A helical minibinder against L-rhamnose mutarotase

The binder covers a surface of L-rhamnose mutarotase, from Eubacteriales, made of a helix, nearby strands and adjoining loops. Small hydrophobic side chains and exposed backbone lie there among charged residues. The binder is a 79-residue miniprotein that meets this surface with two helices.

The target sequence is: MEKRVWTGKILPGKLEEYIRTHQQIWPEMTEALNTQGIHNYTIWNNNDTVIGYYECESLQYADKVKQESEICKRWAELMGGIMVLDAEPETNEIKSYQQIFGHK

The starting binder sequence is: SAAEEEEREIRRRYAEMLAIQIRQARASVRKLREKLAGSSPEEYRRALRELVEFNIRMLRNRLNSLPEVIEEIRRRAQQ

The two are predicted to dock like this:
């Protein structure tokens, strides 16, 4: 079981659209998440901040499937007008998070 | 006016986020070059074209969001 946390910022004025697109998620996008092996995916918001969390068997596999998926590419294009993922300042890679605690 | 000040602040925030997105797009090109360093020139050129086109669509979508938000601010101010 592997886990990922990501964070991002919603563009000013786009929160309602962000929520609507996820509440009315494309069936093809749901299928793409299943193909990636993603489970227990939740997204949380406060002000302009969004935090996502999901689980999968392999992050490497999930990322590979995502990279090769035309549906995921279209979804990313849609999100480009709504939010931006947080990135490391110098490398501009997507900011990564380490798990430091867990309780069952 | 309050509406005009809100528009100015929204435009400023959008400009900052666009700059970040442009830097992210440039970083993605650098990573592609590293990933495909051993590949054929043709494979690299095809992958680069696809990446650039994707980044342009992302930037365009973000640029298009700004007029929509500004129009909403103005609509509220007229009510």
């Amino acid at each position: 079981m592997e886990k990922r946390v990501w964070t991002g910022k919603i563009l000013p004025g786009k929160l309602e659209e962000y929520i609507r697109t996820h509440q009315q998620i494309w069936p093809e996008m749901t299928e793409a998440l299943n193909t990636q092996g993603i489970h227990n995916y939740t997204i949380w918001n406060n002000n302009d901040t969004v935090i996502g969390y999901y689980e999968c068997e392999s992050l490497q596999y999930a990322d590979k499937v995502k990279q090769e998926s035309e549906i995921c590419k279209r979804w990313a294009e849609l999100m480009g007008g709504i939010m931006v993922l947080d990135a490391e300042p110098e490398t501009n890679e997507i900011k990564s998070y380490q798990q430091i605690f867990g309780h069952k | 006016s309050a509406a005009e000040e809100e528009e100015r602040e929204i435009r400023r925030r959008y400009a900052e986020m666009l700059a970040i997105q442009i830097r992210q797009a440039r970083a993605s090109v650098r990573k592609l070059r590293e990933k495909l360093a051993g590949s054929s020139p043709e494979e690299y050129r095809r992958a680069l074209r696809e990446l650039v086109e994707f980044n342009i669509r992302m930037l365009r979508n973000r640029l298009n969001s700004l007029p929509e938000v500004i129009e909403e601010i103005r609509r509220r101010a007229q009510q």

All structures and effects described here come from computation and not from experiment. Each step makes a replacement in the binder and compares the result with the working design, the best one found up to that point.

The first step is p.Ser65Asp. Ser65, in the binder's second helix, rests against target Lys14 and hydrogen bonds to the backbone of Gly81. The replacement is predicted to be strongly deleterious. No reliable pose emerges, so new contacts cannot be described. An aspartate might be expected to suit the lysine, but its charge may be poorly accommodated so near the target backbone.

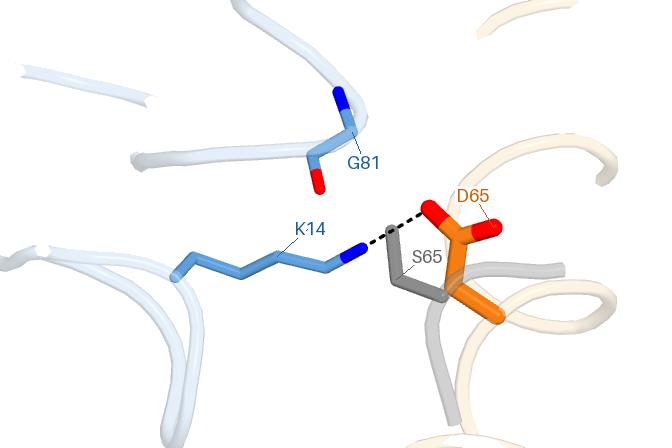
The site of p.Ser65Asp with target Lys14 and Gly81, showing the old side chain in gray, the new one in orange and target residues in blue. Dashes in these pictures mark polar contacts in a single prediction; the text counts only contacts that most of the models share.

In the first helix, p.Lys31Arg changes a lysine that lies against target Glu93 and forms a salt bridge with it. The effect is predicted to be neutral. Arginine keeps the salt bridge without the packing, which suggests that either positive side chain serves. The working design retains lysine.

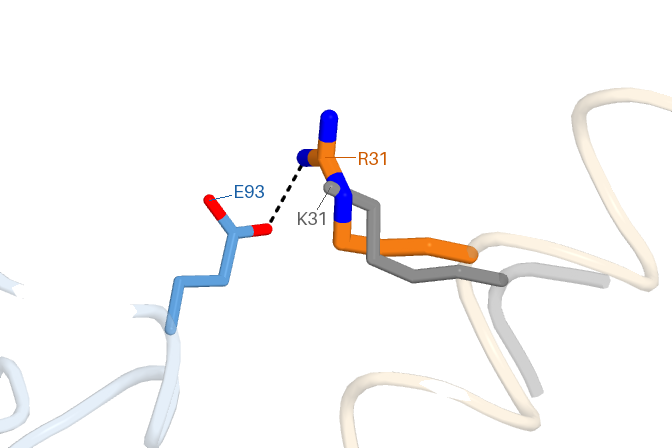
The replacement p.Lys31Arg beside target Glu93.

Next comes p.Phe54Lys, in the second helix, where the phenylalanine ring lies across Lys73, Ala76 and Glu77 of the target helix. This variant ranks far worse, and its placement on the target is uncertain. The ring probably covers the alanine and the nonpolar stems of its charged neighbours. Lysine offers less surface for that and would bring a positive charge near Lys73.

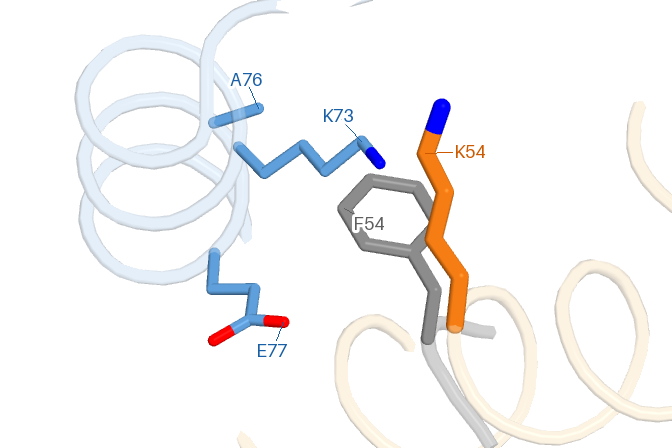
A close view of p.Phe54Lys with target Lys73, Ala76 and Glu77.

Further along that helix, p.Asn61Asp alters a residue that hydrogen bonds to the backbone of target Glu77. It is predicted to be very damaging, with no dependable model of the complex. Although the two side chains are nearly the same shape, asparagine can donate a hydrogen bond to a backbone carbonyl and charged aspartate cannot, which is a likely explanation.

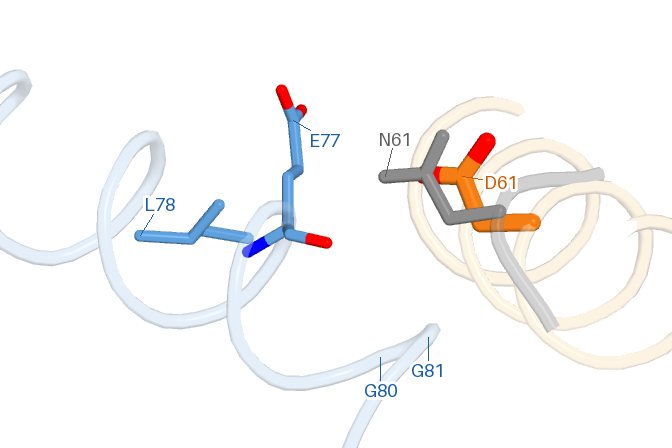
Target Glu77, Leu78, Gly80 and Gly81 around p.Asn61Asp.

With p.Ser65Leu, the change falls again on the serine that touches target Lys14 and bonds to the Gly81 backbone. The design is predicted to bind much worse, and again no trustworthy pose is found. Aspartate and leucine differ greatly in polarity, but both are larger than serine and lack its hydroxyl. The site therefore seems to need a small hydrogen bond donor.

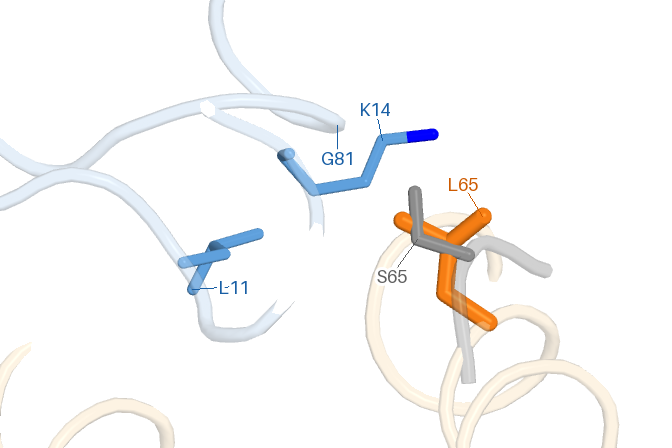
The replacement p.Ser65Leu among target Leu11, Lys14 and Gly81.

The following step, p.Glu68Ile, concerns a second-helix glutamate that forms a salt bridge with target Lys14 while sitting near the like charge of target Glu17. The variant ranks worse. Isoleucine makes no lasting contact with the target, so the lost salt bridge apparently outweighs any relief from repulsion.

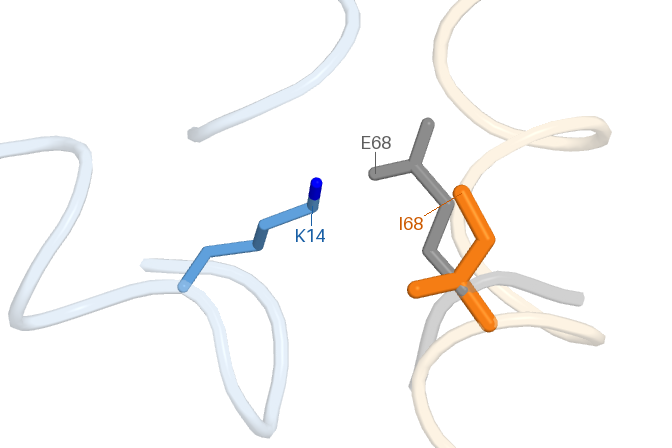
The site of p.Glu68Ile next to target Lys14.

Back in the first helix, p.Arg23Met replaces an arginine that leans on the target's loop residue Asn92. The replacement is predicted to be tolerated, without an advantage. Methionine only grazes target Pro89, and its neighbours rearrange. Binder Gln24 leaves Leu85 and Ala87 for Asn92, Ala27 moves from Asn92 to Thr91, and Arg30 bonds to the Glu90 backbone. These exchanges may roughly cancel.

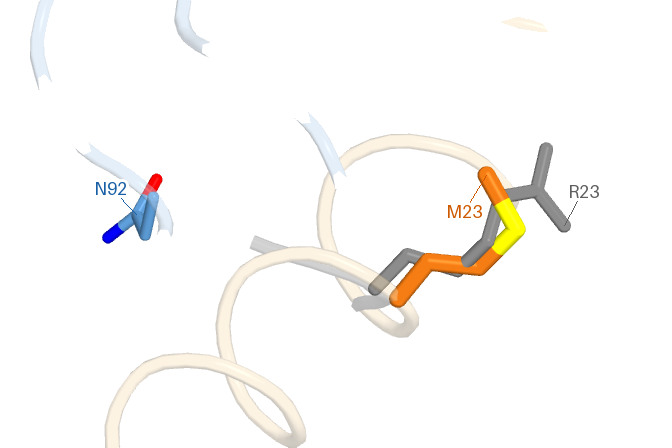
A close view of p.Arg23Met with target Asn92.

In p.Glu68Arg, the glutamate paired with target Lys14, and close to Glu17, has its charge reversed. The prediction is deleterious. Arginine now places a positive charge near Lys14, and binder Ser65 loses its hydrogen bond to Gly81. As with isoleucine, the missing salt bridge is a plausible cause, here with repulsion added.

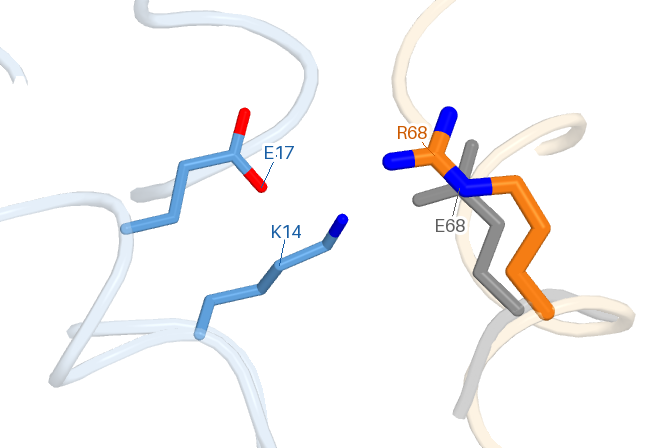
Target Lys14 and Glu17 beside p.Glu68Arg.

The step p.Arg23Leu returns to the arginine resting on target Asn92. The ranking is essentially unchanged. Leucine just brushes Pro89, binder Gln24 and Ala27 switch partners as they do with methionine, and binder Ser28 gains a hydrogen bond to Asn92. This part of the interface appears to have several comparable arrangements. The starting sequence remains the working design.

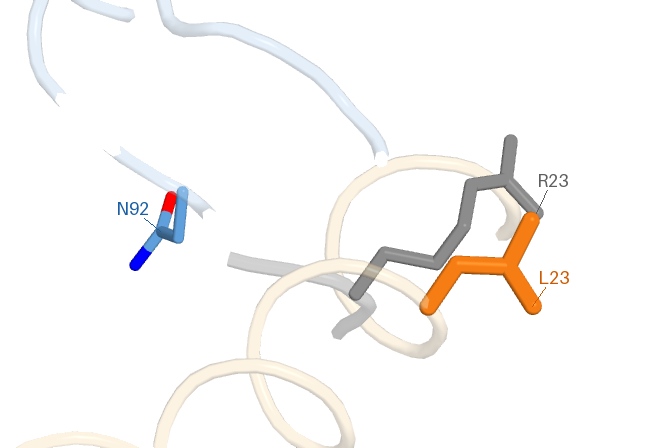
The replacement p.Arg23Leu near target Asn92.

Now consider p.Arg62Ala, in the second helix. Arg62 packs against target Leu11 and Val84 and hydrogen bonds to the backbones of Gly80 and Met83. The replacement is predicted to be strongly beneficial, and it enters the working design. Alanine makes only light contact with Leu11, Gly80 and Gly81, while binder Met17 gains contact with target Lys9. The contacts alone do not account for so large a gain. Possibly the arginine is costly to bury beside hydrophobic residues, and a small side chain lets the helices settle more comfortably.

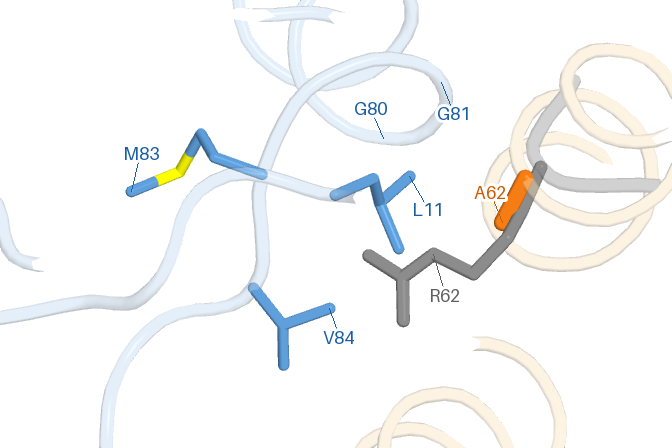
The site of p.Arg62Ala with target Leu11, Gly80, Gly81, Met83 and Val84.

On this new background, p.Arg57Met changes a second-helix arginine that both packs against target Glu77 and forms a salt bridge with it, close to the positive Lys73. The variant is predicted to bind worse. Methionine preserves the packing, and binder Gln21 gains contact with target Val84, but the salt bridge is gone. The charge pair seems to be worth more than the nearby repulsion costs.

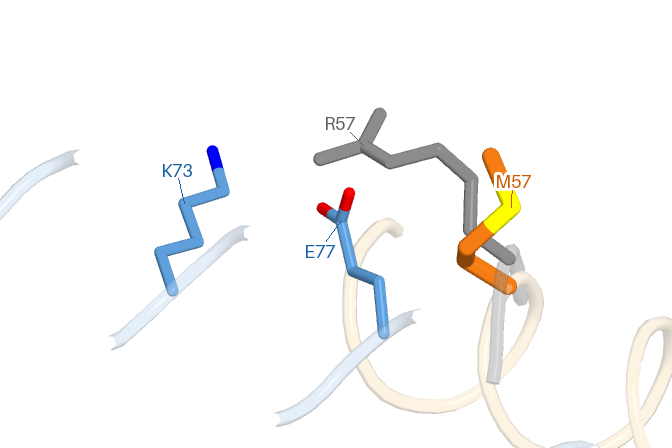
A close view of p.Arg57Met with target Lys73 and Glu77.

The next replacement is p.Tyr14Arg, in the first helix. The tyrosine covers target Leu11 and Pro12 and hydrogen bonds to the Pro12 backbone. This design ranks worse. Arginine touches both residues but lacks the hydrogen bond. Binder Gln21 picks up contacts with Gly80 and Val84, and Ser65 shifts its packing from Lys14 to Gly81. An aromatic ring bearing a hydroxyl probably fits this nonpolar patch better than a flexible, charged chain.

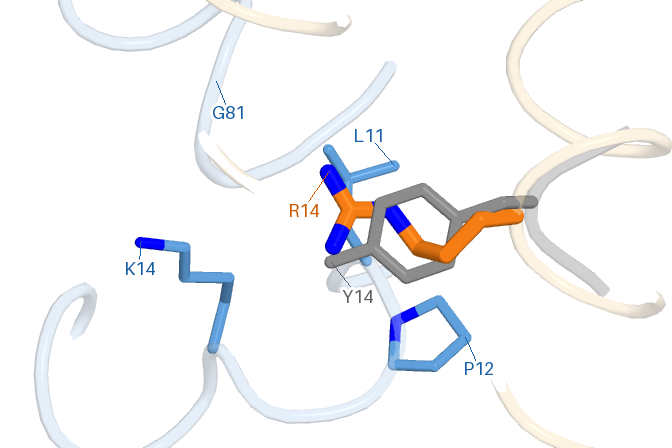
Target Leu11, Pro12, Lys14 and Gly81 around p.Tyr14Arg.

One turn earlier, p.Ile10Met exchanges an isoleucine that sits on target Pro12. The change is predicted to be damaging. Methionine still meets the proline, and binder Gln21 gains contacts with Gly80 and Val84, so the contacts give no clear reason. The more rigid, branched isoleucine may simply fit the proline ring better.

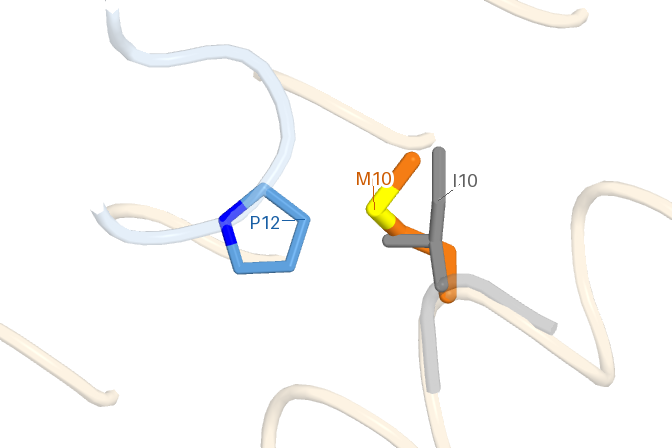
The replacement p.Ile10Met against target Pro12.

In p.Glu68Asp, the side chain that forms the salt bridge with target Lys14 is shortened by one carbon. The design is predicted to bind far worse. Aspartate has the same charge but keeps no stable contact with the target, presumably because it falls short of the lysine. Every replacement at this position loses the salt bridge, although that does not explain why this one costs so much.

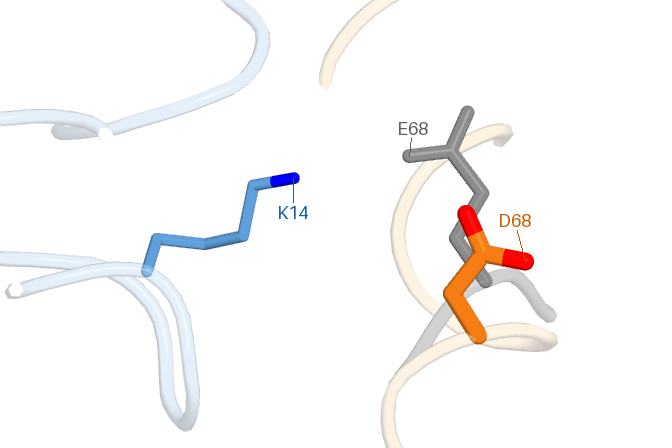
The site of p.Glu68Asp beside target Lys14.

The step p.Met17Ala trims a first-helix methionine that contacts target Lys9, Leu11 and Val84. The predicted effect is neutral, and methionine stays in the working design. Alanine only skims Leu11 and Val84, and binder Arg57 is no longer close to target Lys73. That relief might offset the lost packing, or the methionine may contribute less than its contacts suggest.

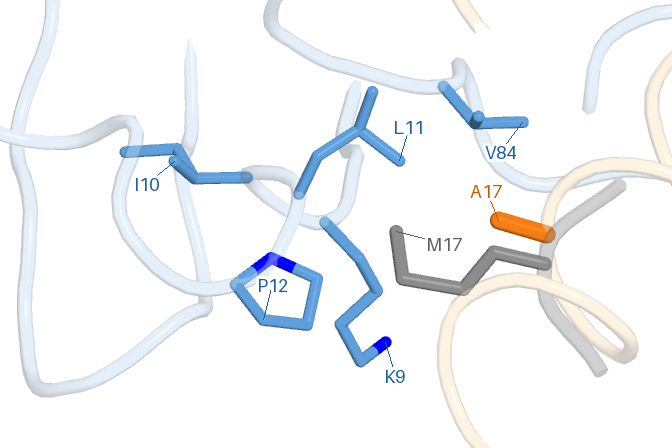
A close view of p.Met17Ala with target Lys9, Ile10, Leu11, Pro12 and Val84.

With p.Ala27His, a larger side chain takes the place of a first-helix alanine that touches target Asn92. It ranks about level with the working design and is not kept. Histidine packs against Asn92 and Glu93 and hydrogen bonds to Glu93 and the Thr91 backbone. However, binder Arg30 loses its own bond to Thr91, and Lys31 its packing on Glu93. The histidine seems mainly to take over its neighbours' partners.

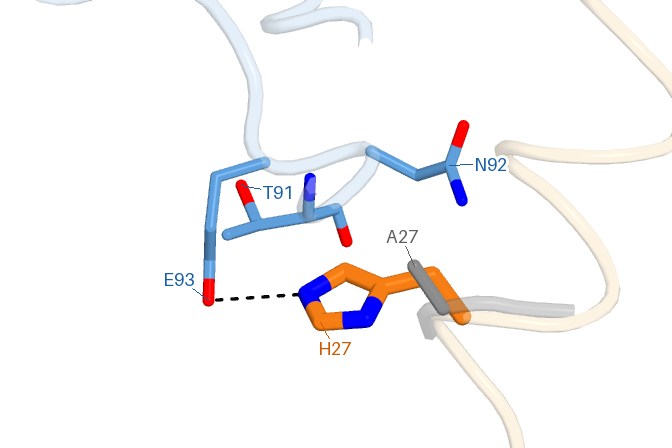
Target Thr91, Asn92 and Glu93 around p.Ala27His.

In the second helix, p.Met58Ile changes a methionine lying on target Glu77 and Gly80. The replacement is predicted to be advantageous and joins p.Arg62Ala in the working design. Isoleucine keeps those contacts and also reaches Ala76, while binder Gln21 meets Val84. Its branched shape probably sits well on the shallow surface that alanine and glycine leave on the target helix.

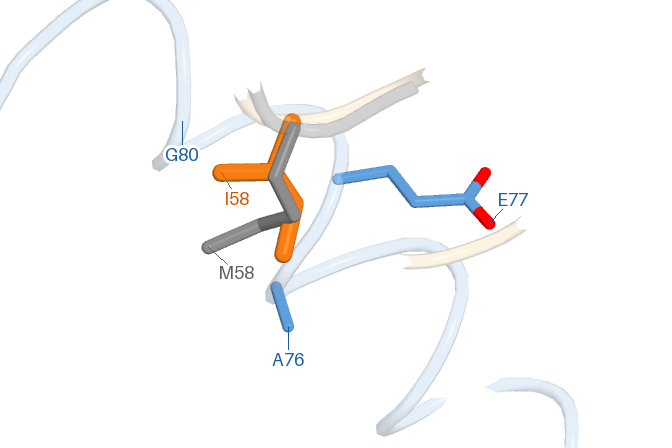
The replacement p.Met58Ile with target Ala76, Glu77 and Gly80.

The step p.Ile20Gln acts on a first-helix isoleucine that packs against Val84 in a target strand. The variant ranks far worse. Glutamine contacts Ala87 instead of Val84. The likely cost is the loss of a hydrophobic pairing, with a polar amide placed where nonpolar surfaces meet.

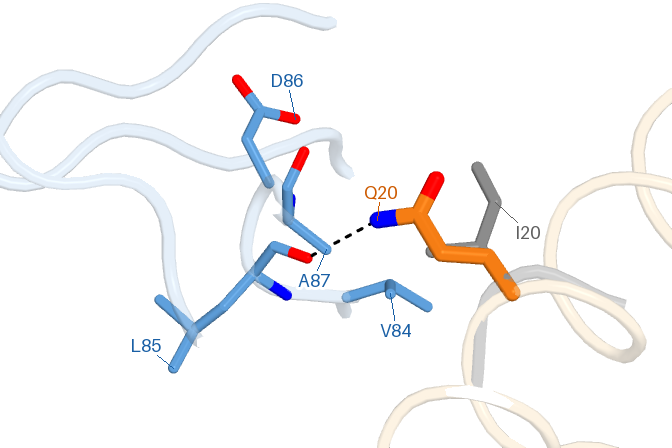
The site of p.Ile20Gln with target Val84, Leu85, Asp86 and Ala87.

The best design overall is p.Met58Ile + p.Arg62Ala. It ranks far better than the starting binder, and its interface is predicted with confidence.

Its sequence is: SAAEEEEREIRRRYAEMLAIQIRQARASVRKLREKLAGSSPEEYRRALRELVEFNIRILRNALNSLPEVIEEIRRRAQQ

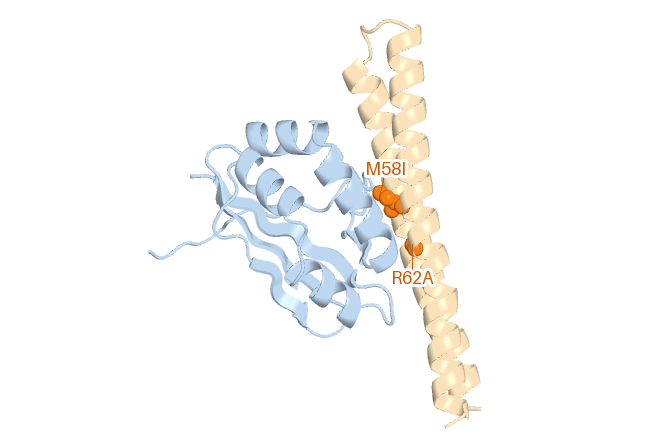
The whole final complex, with the target in pale blue, the binder in pale orange and the side chains that differ from the start as orange spheres.

Along the target helix, the predictions favor nonpolar cover and close contact with the backbone. Binder Phe54 and Ile58 cover the surface around Ala76, Glu77 and Gly80, while Asn61 and Ser65 provide neutral hydrogen bonding groups for the backbones of Glu77 and Gly81. At position 62, alanine is much preferred to arginine, and in the final model its backbone hydrogen bonds to that of target Gly80. On the neighbouring loop and strand, the predictions favor binder Ile10 and Tyr14 over the Leu11 and Pro12 patch, and hydrophobic Ile20 against Val84.

Among the charges, the predictions favor binder Arg57 opposite target Glu77, and binder Glu68, with its full reach, opposite Lys14. Positions 17, 23, 27 and 31 accept the replacements tried, with no clear gain. They argue against lysine at 54, aspartate at 61, larger side chains at 65, a polar residue at 20, and any change that gives up the salt bridge at 57 or 68.